The target is the galactitol-specific phosphotransferase enzyme IIB component from Tissierellales.

Target sequence: MKAKKQVVILVACGSGIATSTLAADAIKDICDEIGIDAVIKKSNMSEILTKAQDVDVVFTTNKYSETLPVPSLSVTSLITGIGEDEIRKKCKELLSKIAENV

Starting nanobody sequence, numbered sequentially: QVQLVESGGGLVQAGGSLRLSCAASGFTDDIYRMHWYRQAPGKEREWVAAILVKIDFTHYADSVKGRFTISRDNAKNTVYLQMNSLKPEDTAVYYCNVETRRPGTEFESYWGQGTQVTVSS

Predicted starting complex, target first:
Amino acid sequence: MKAKKQVVILVACGSGIATSTLAADAIKDICDEIGIDAVIKKSNMSEILTKAQDVDVVFTTNKYSETLPVPSLSVTSLITGIGEDEIRKKCKELLSKIAENV
Amino acid sequence: QVQLVESGGGLVQAGGSLRLSCAASGFTDDIYRMHWYRQAPGKEREWVAAILVKIDFTHYADSVKGRFTISRDNAKNTVYLQMNSLKPEDTAVYYCNVETRRPGTEFESYWGQGTQVTVSS
Repeated sequence: MKAKKQVVILVACGSGIATSTLAADAIKDICDEIGIDAVIKKSNMSEILTKAQDVDVVFTTNKYSETLPVPSLSVTSLITGIGEDEIRKKCKELLSKIAENV
Repeated sequence: QVQLVESGGGLVQAGGSLRLSCAASGFTDDIYRMHWYRQAPGKEREWVAAILVKIDFTHYADSVKGRFTISRDNAKNTVYLQMNSLKPEDTAVYYCNVETRRPGTEFESYWGQGTQVTVSS
């Protein structure tokens, strides 16, 4: 059986750990829904540039995410619930594309 | 032994163009992502552009979006940076960075020696 490559996901939050946990759980649910094998890491914003180099994709809870050297998407809508259907669609599209590359 | 060799740097007037190349050799793992970074004197190294090799997904820093294009020639393991509409603030040493992806969750990262780009006003 071939060794599998997992999608390595960083979820970064500019506020407390509860927000990053909520976002990470939502991303996990999306991965399960579309059948992606993923490892999800959490971080604060001060660590994001260092940790981004070791992941496939970054999700942030900030509206205007930093310019990062890997694909990224702001998912504040997963926390607020406002526009959740649209952001979930965007997450699925991005994750599917990343999984093809892995 | 892994080697990354940048070329194509030089002196150009503002508004001009340059094409940087990074030739990659000696890799035993599949190349996963390729980047360009740059570092101006007295400043921190900053990310410029990235390409995900299998699907040609490209991504750019805001400061270069619309002016720079990253591309690759998979047959030669070479990545390019086409730099158009150059500005004096683009003056820097440009570095090639290559990442490999191993089974599981592992990444390895390799850096070139850099090539100087100087844009005169």

All structures and binding effects described here are predictions; none has been measured.

Q: How does the starting design respond to F107H in its CDR3?

A: It ranks worse, so the start remains the baseline. Binder F107 rests against target V8, D54, V55 and D56. Histidine cannot be placed with confidence, so its contacts are unknown, but a smaller, more polar ring may be a poorer partner for the two valines.

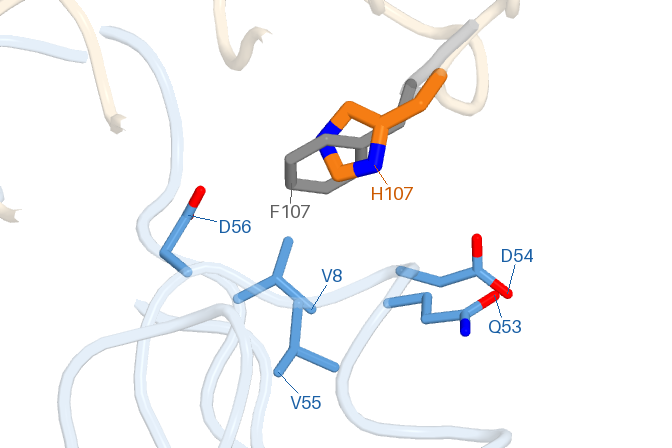
Binder F107H beside target V8 and Q53 to D56, with the old side chain gray, the new one orange and target residues blue. In every panel, a dashed line is a polar contact in that particular model; the description keeps to bonds found in a majority of the models.

Q: What happens with K54R in CDR2 and P103G in CDR3?

A: Predicted affinity is about the same, and neither change is kept. Like the lysine, binder R54 touches target N101 and hydrogen-bonds to it through the backbone, though its charge lies near positive target K5. Glycine gives up the proline's contact with target A3, and neighboring binder G104 loses its backbone hydrogen bonds to target K4 and Q6, with no evident net cost.

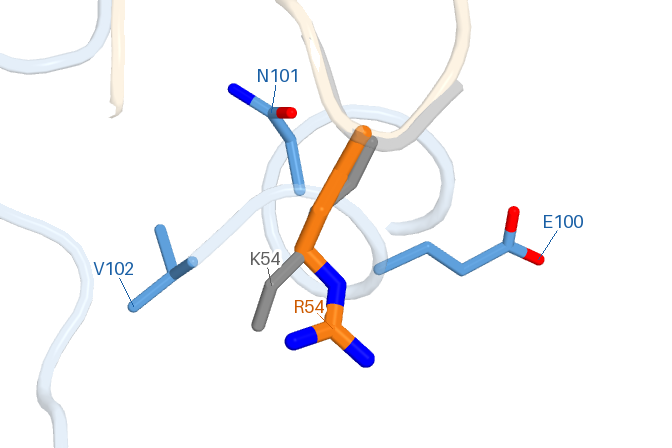
Binder K54R near target E100, N101 and V102.

Q: How does a candidate with T58E in CDR2 and P103A in CDR3 fare?

A: It ranks about level with the baseline, which stays in place. Binder position 58 has no lasting contact as either threonine or glutamate. Alanine only grazes target A3, where the proline rested, again suggesting that this contact matters little.

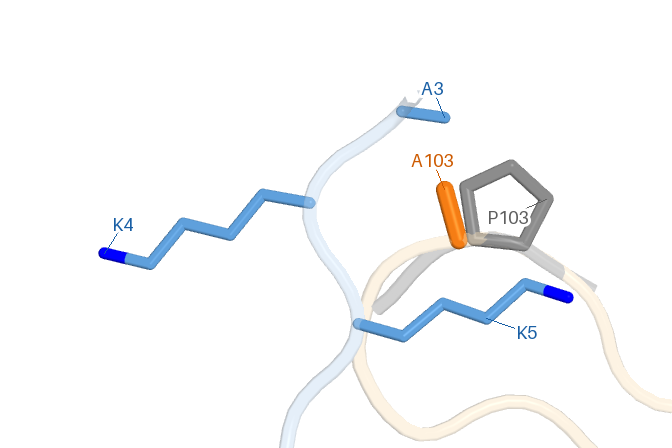
Binder P103A alongside target A3, K4 and K5.

Q: What comes of D29E in CDR1 together with E99K in CDR3?

A: Predicted affinity increases, and both changes enter the baseline. Binder position 29 forms no stable contact before or after. Binder E99 only brushes target Q53, whereas K99 hydrogen-bonds to its backbone. Lysine can donate a bond that charged glutamate cannot, making it the likelier contributor, though this pair alone cannot settle that.

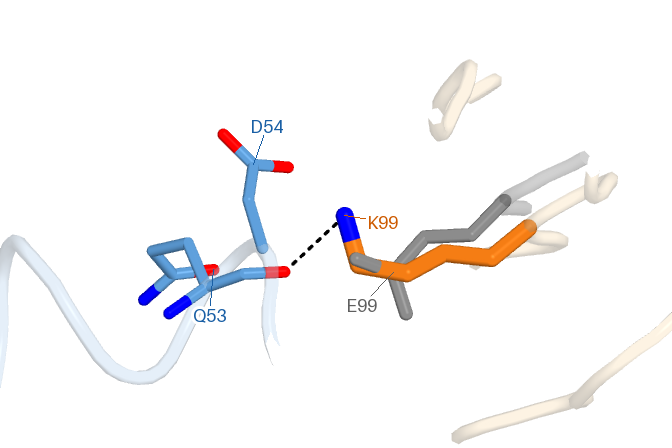
Binder E99K with target Q53 and D54.

Q: What is the effect of Y32I in CDR1?

A: The candidate outperforms the baseline in silico and replaces it. Binder Y32 hydrogen-bonds to target D56 and lies against target N101 and V102; isoleucine retains only the backbone hydrogen bond to N101. Elsewhere, binder D30 gains a salt bridge to target K5, and binder R33 and L52 pick up packing with target V70 and P71, respectively. The smaller side chain may let the surrounding loops settle more favorably.

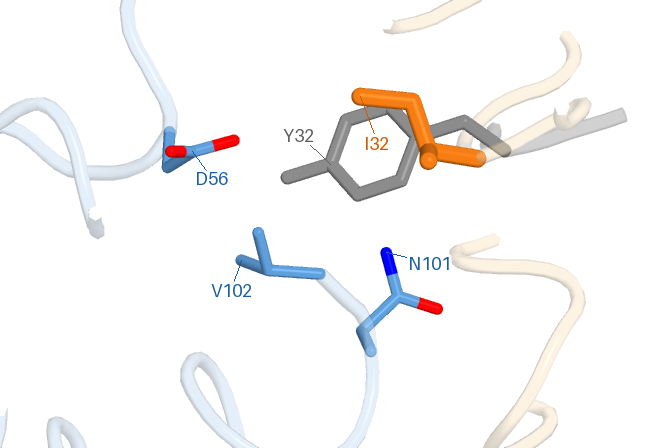
Binder Y32I near target D56, N101 and V102.

Q: What if K99E returns glutamate to CDR3?

A: Predicted affinity decreases, so K99 stays. In the baseline, this binder lysine both hydrogen-bonds to the backbone of target Q53 and forms a salt bridge with target D54. Glutamate does neither and hardly reaches Q53. This single change isolates the lysine's benefit, which probably comes from placing a positive donor beside an acidic residue.

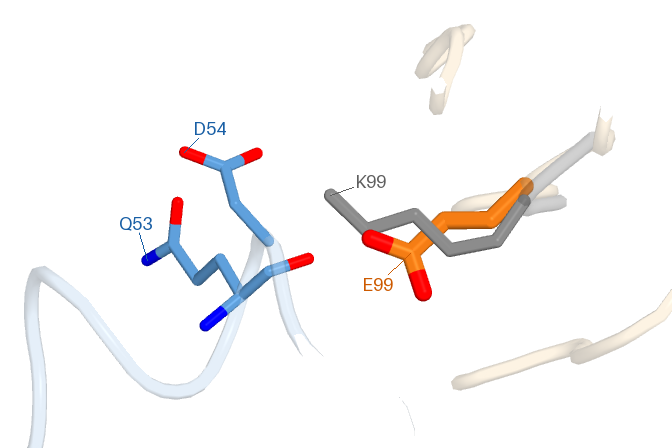
Binder K99E with target Q53 and D54.

Q: How do L52W and F57I, both in CDR2, affect the design?

A: Together they rank far worse and are set aside. Binder W52 keeps the leucine's contacts with target P71 and N101 and adds V70. Binder position 57 shifts from target P71 to K97, while binder H59 loses its packing with target P69. The reshaped loop may fit this proline-containing stretch poorly, but neither change can be blamed alone.

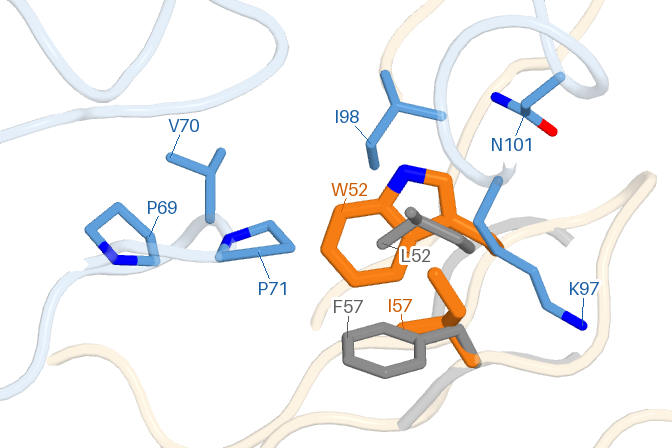
Binder L52W and F57I among target P69 to P71, K97, I98 and N101.

Q: What follows from G104D and F107W in CDR3?

A: The candidate underperforms in silico by a wide margin, and the baseline holds. Binder G104 pairs its backbone with those of target K4 and Q6, whereas aspartate has no lasting contact. Binder W107 gains a hydrogen bond to the backbone of target D54, but both it and binder T105 lose target V8. Either larger residue could be displacing the loop from the target strand.

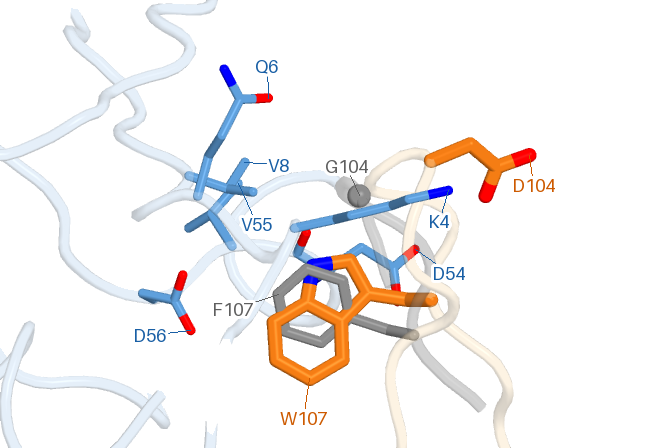
Binder G104D and F107W with target K4, Q6, V8 and D54 to D56.

Q: Where do D30I in CDR1 and L52V in CDR2 leave the design?

A: Predicted affinity decreases sharply, so neither is retained. Binder I30 cannot form the aspartate's salt bridge with target K5 and only skims target N101. Valine still meets target P71 and N101, as leucine does, but binder I55 loses target E100 and N101, and binder H59 loses target P69. Lost charge pairing and looser CDR2 packing may both contribute.

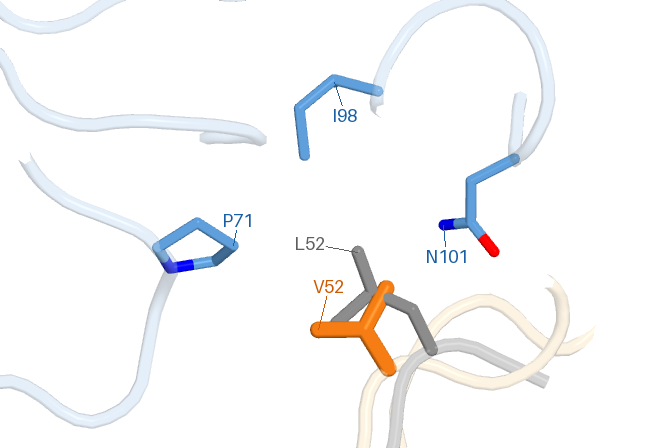
Binder L52V beside target P71, I98 and N101.

Q: What do R101T and G104Y do in CDR3?

A: This candidate ranks far worse and is dropped. Binder R101 lies along target K5, hydrogen-bonds to the backbone of Q6 and forms a salt bridge with target D56. Short, neutral threonine merely grazes K5. Binder Y104 loses the glycine's backbone bonds, and binder K99 loses its bond to target Q53. The loop may depend on arginine's reach, glycine's flexibility or both.

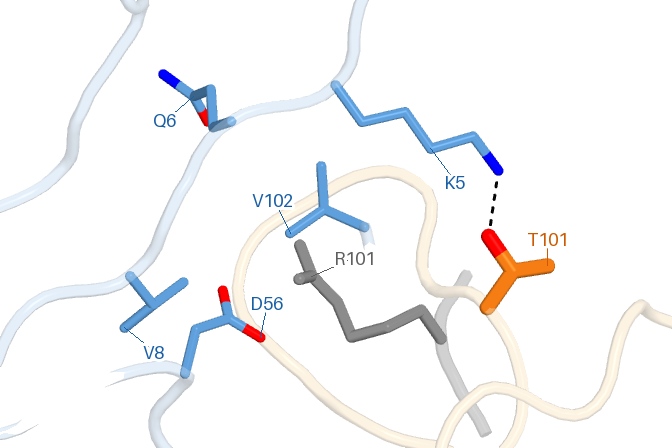
Binder R101T near target K5, Q6, V8, D56 and V102.

Q: How does D30E in CDR1 with F107Y in CDR3 compare?

A: It underperforms in silico, leaving the baseline unchanged. The longer acid at binder position 30 moves its salt bridge from target K5 to K2. Binder Y107 adds hydrogen bonds to target D56 and the V55 backbone but, like tryptophan, loses target V8. New polar bonds may not repay that hydrophobic contact, although D30E could share responsibility.

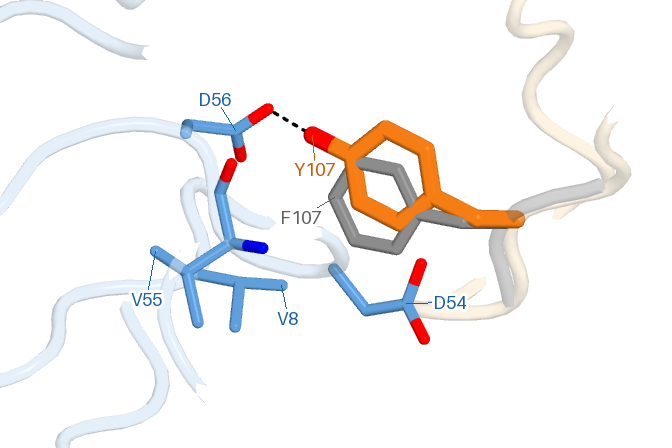
Binder F107Y with target V8, D54, V55 and D56.

Q: What results from combining I32Y in CDR1, T58E in CDR2, and K99E and P103A in CDR3?

A: There is a large decrease in predicted affinity, and none is kept. Binder Y32 regains its hydrogen bond to target D56, while binder E99 forfeits the lysine's bonds to target Q53 and D54. Binder E58 has no stable partner, and A103 trades target A3 for a faint touch on K5. Undoing two individually favorable changes probably explains the fall, since the other pair was neutral earlier.

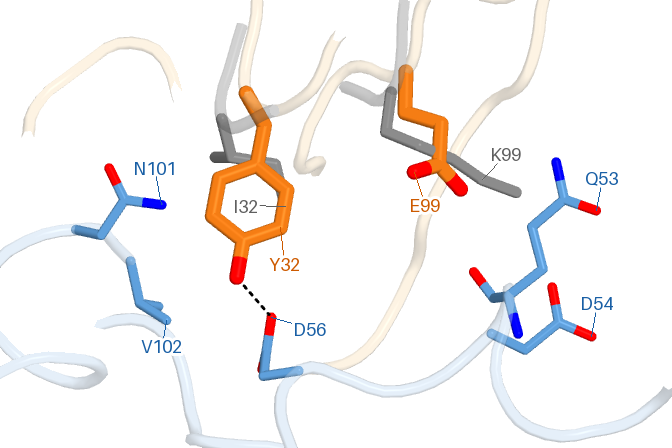
Binder I32Y and K99E with target Q53, D54, D56, N101 and V102.

Q: What about H59Q in CDR2 with P103L in CDR3?

A: The pair ranks worse and is not carried forward. Binder H59 sits against target P69 and V70, whereas glutamine moves to T67. Target P69 also loses binder H35, though it gains binder A50. Leucine lets go of target A3, and binder G104 loses its backbone bond to target Q6. Histidine's flat ring may suit the target loop better, but the two effects cannot be separated.

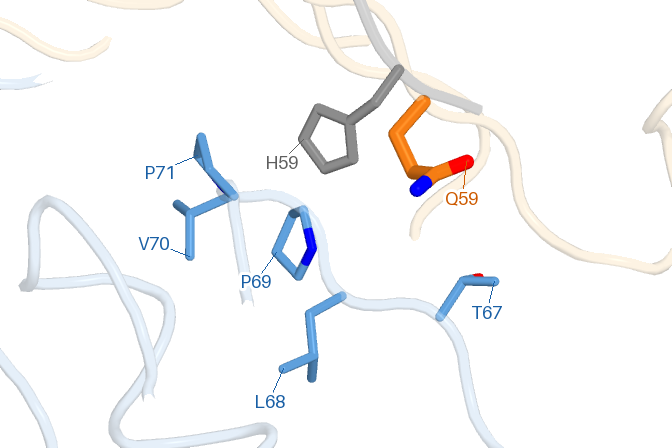
Binder H59Q along target T67 to P71.

Q: How does the design fare with R33Y in CDR1, L52W and V53R in CDR2, and T105K in CDR3?

A: It outperforms the baseline in silico, and all four are adopted. Binder Y33 packs against and hydrogen-bonds to target D56, replacing the arginine's bonds to the backbone of target Q53 and V55. Binder W52 keeps target P71 and N101 and now also reaches K97 and I98, so its broad ring spans loop and helix.

Binder R53 loses the valine's backbone bond to target N101, and binder K105 gives up the threonine's contacts with target Q6, V8 and V39. Meanwhile, binder R101 and G104 gain hydrogen bonds to target Q6, and a salt bridge forms between binder E106 and target K41 as the one between binder D30 and target K5 disappears. No single change can be credited, and the earlier result with L52W suggests that its value depends on its neighbors.

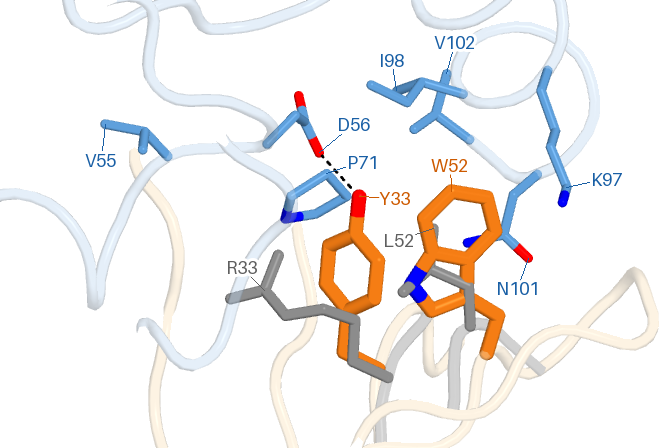
Binder R33Y and L52W among target V55, D56, P71, K97, I98, N101 and V102.

Q: What is the outcome of F57I in CDR2 with P103G in CDR3?

A: Predicted affinity decreases, and the baseline stands. Binder F57 leans on target P71, while isoleucine here finds no lasting partner. Binder position 103 grazes target Q6 either way, yet the newly gained bonds to target Q6 and K41 vanish, although binder R101 recovers a salt bridge with target D56. Lost packing or a more flexible CDR3 could be responsible.

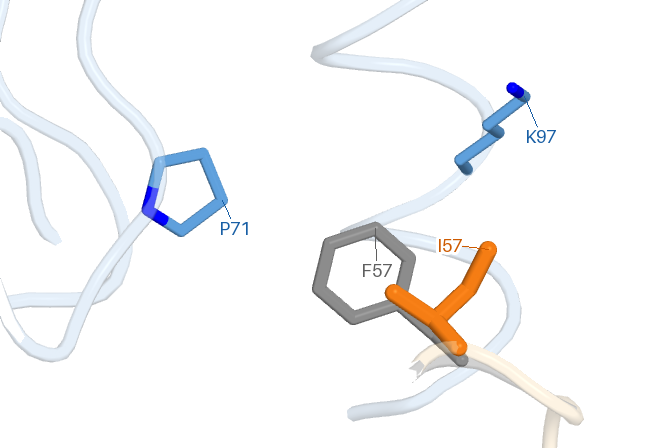
Binder F57I near target P71 and K97.

Q: What happens when F57I is paired with D56G in CDR2?

A: The candidate ranks better and becomes the baseline. Binder position 56 has no stable contact as aspartate or glycine. Binder I57 leaves target P71 for K97, and binder I55 gains a backbone hydrogen bond to target N101, while binder H59 and D62 lose bonds to target L68 and T67. Glycine may help CDR2 turn toward the helix, but D56G is never tested alone.

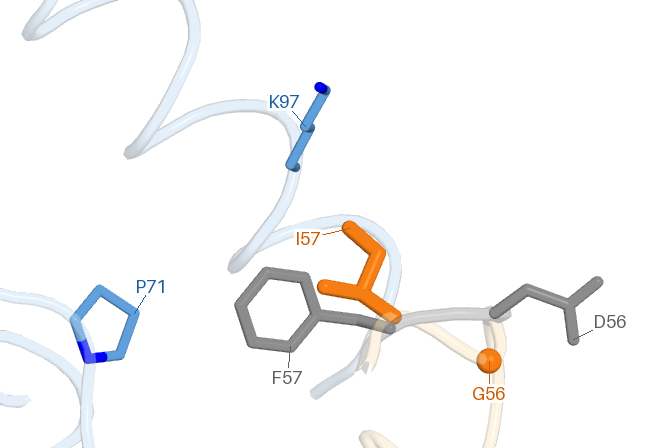
Binder D56G and F57I with target P71 and K97.

The best design overall carries D29E, Y32I, R33Y, L52W, V53R, D56G, F57I, E99K and T105K. It ranks far better than the start, and its interface is predicted with confidence.

Final sequence: QVQLVESGGGLVQAGGSLRLSCAASGFTEDIIYMHWYRQAPGKEREWVAAIWRKIGITHYADSVKGRFTISRDNAKNTVYLQMNSLKPEDTAVYYCNVKTRRPGKEFESYWGQGTQVTVSS

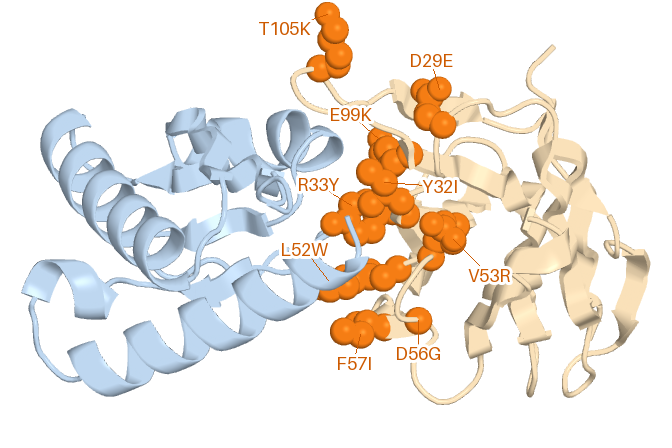
The whole final complex, with the target pale blue, the binder pale orange and side chains that differ from the start as orange spheres.

Around the target's acidic Q53 to D56 stretch, the predictions favor lysine at binder position 99 and phenylalanine at 107, whose nonpolar ring also reaches target V8. Near the target's C-terminus, they prefer isoleucine to tyrosine at binder position 32. These preferences have the clearest support because single changes isolate them.

The remaining preferences rest on combined changes and modelled contacts. Binder Y33 offers target D56 a ring and a hydrogen bond, while binder R101 and G104 hold target Q6 and acidic binder E106 pairs with target K41. The rings of binder H35 and W47 cover the target loop around P69. Hydrophobic binder W52, I55 and I57 meet the target helix from K97 to N101, with glycine at binder position 56.

The predictions argue against glutamate at binder position 99, more polar or larger rings at 107, and the tested pairs that replace G104. They also discourage judging a change by added hydrogen bonds or apart from its neighbors: L52W and F57I rank far worse as a pair on an earlier baseline, yet both belong to the best design.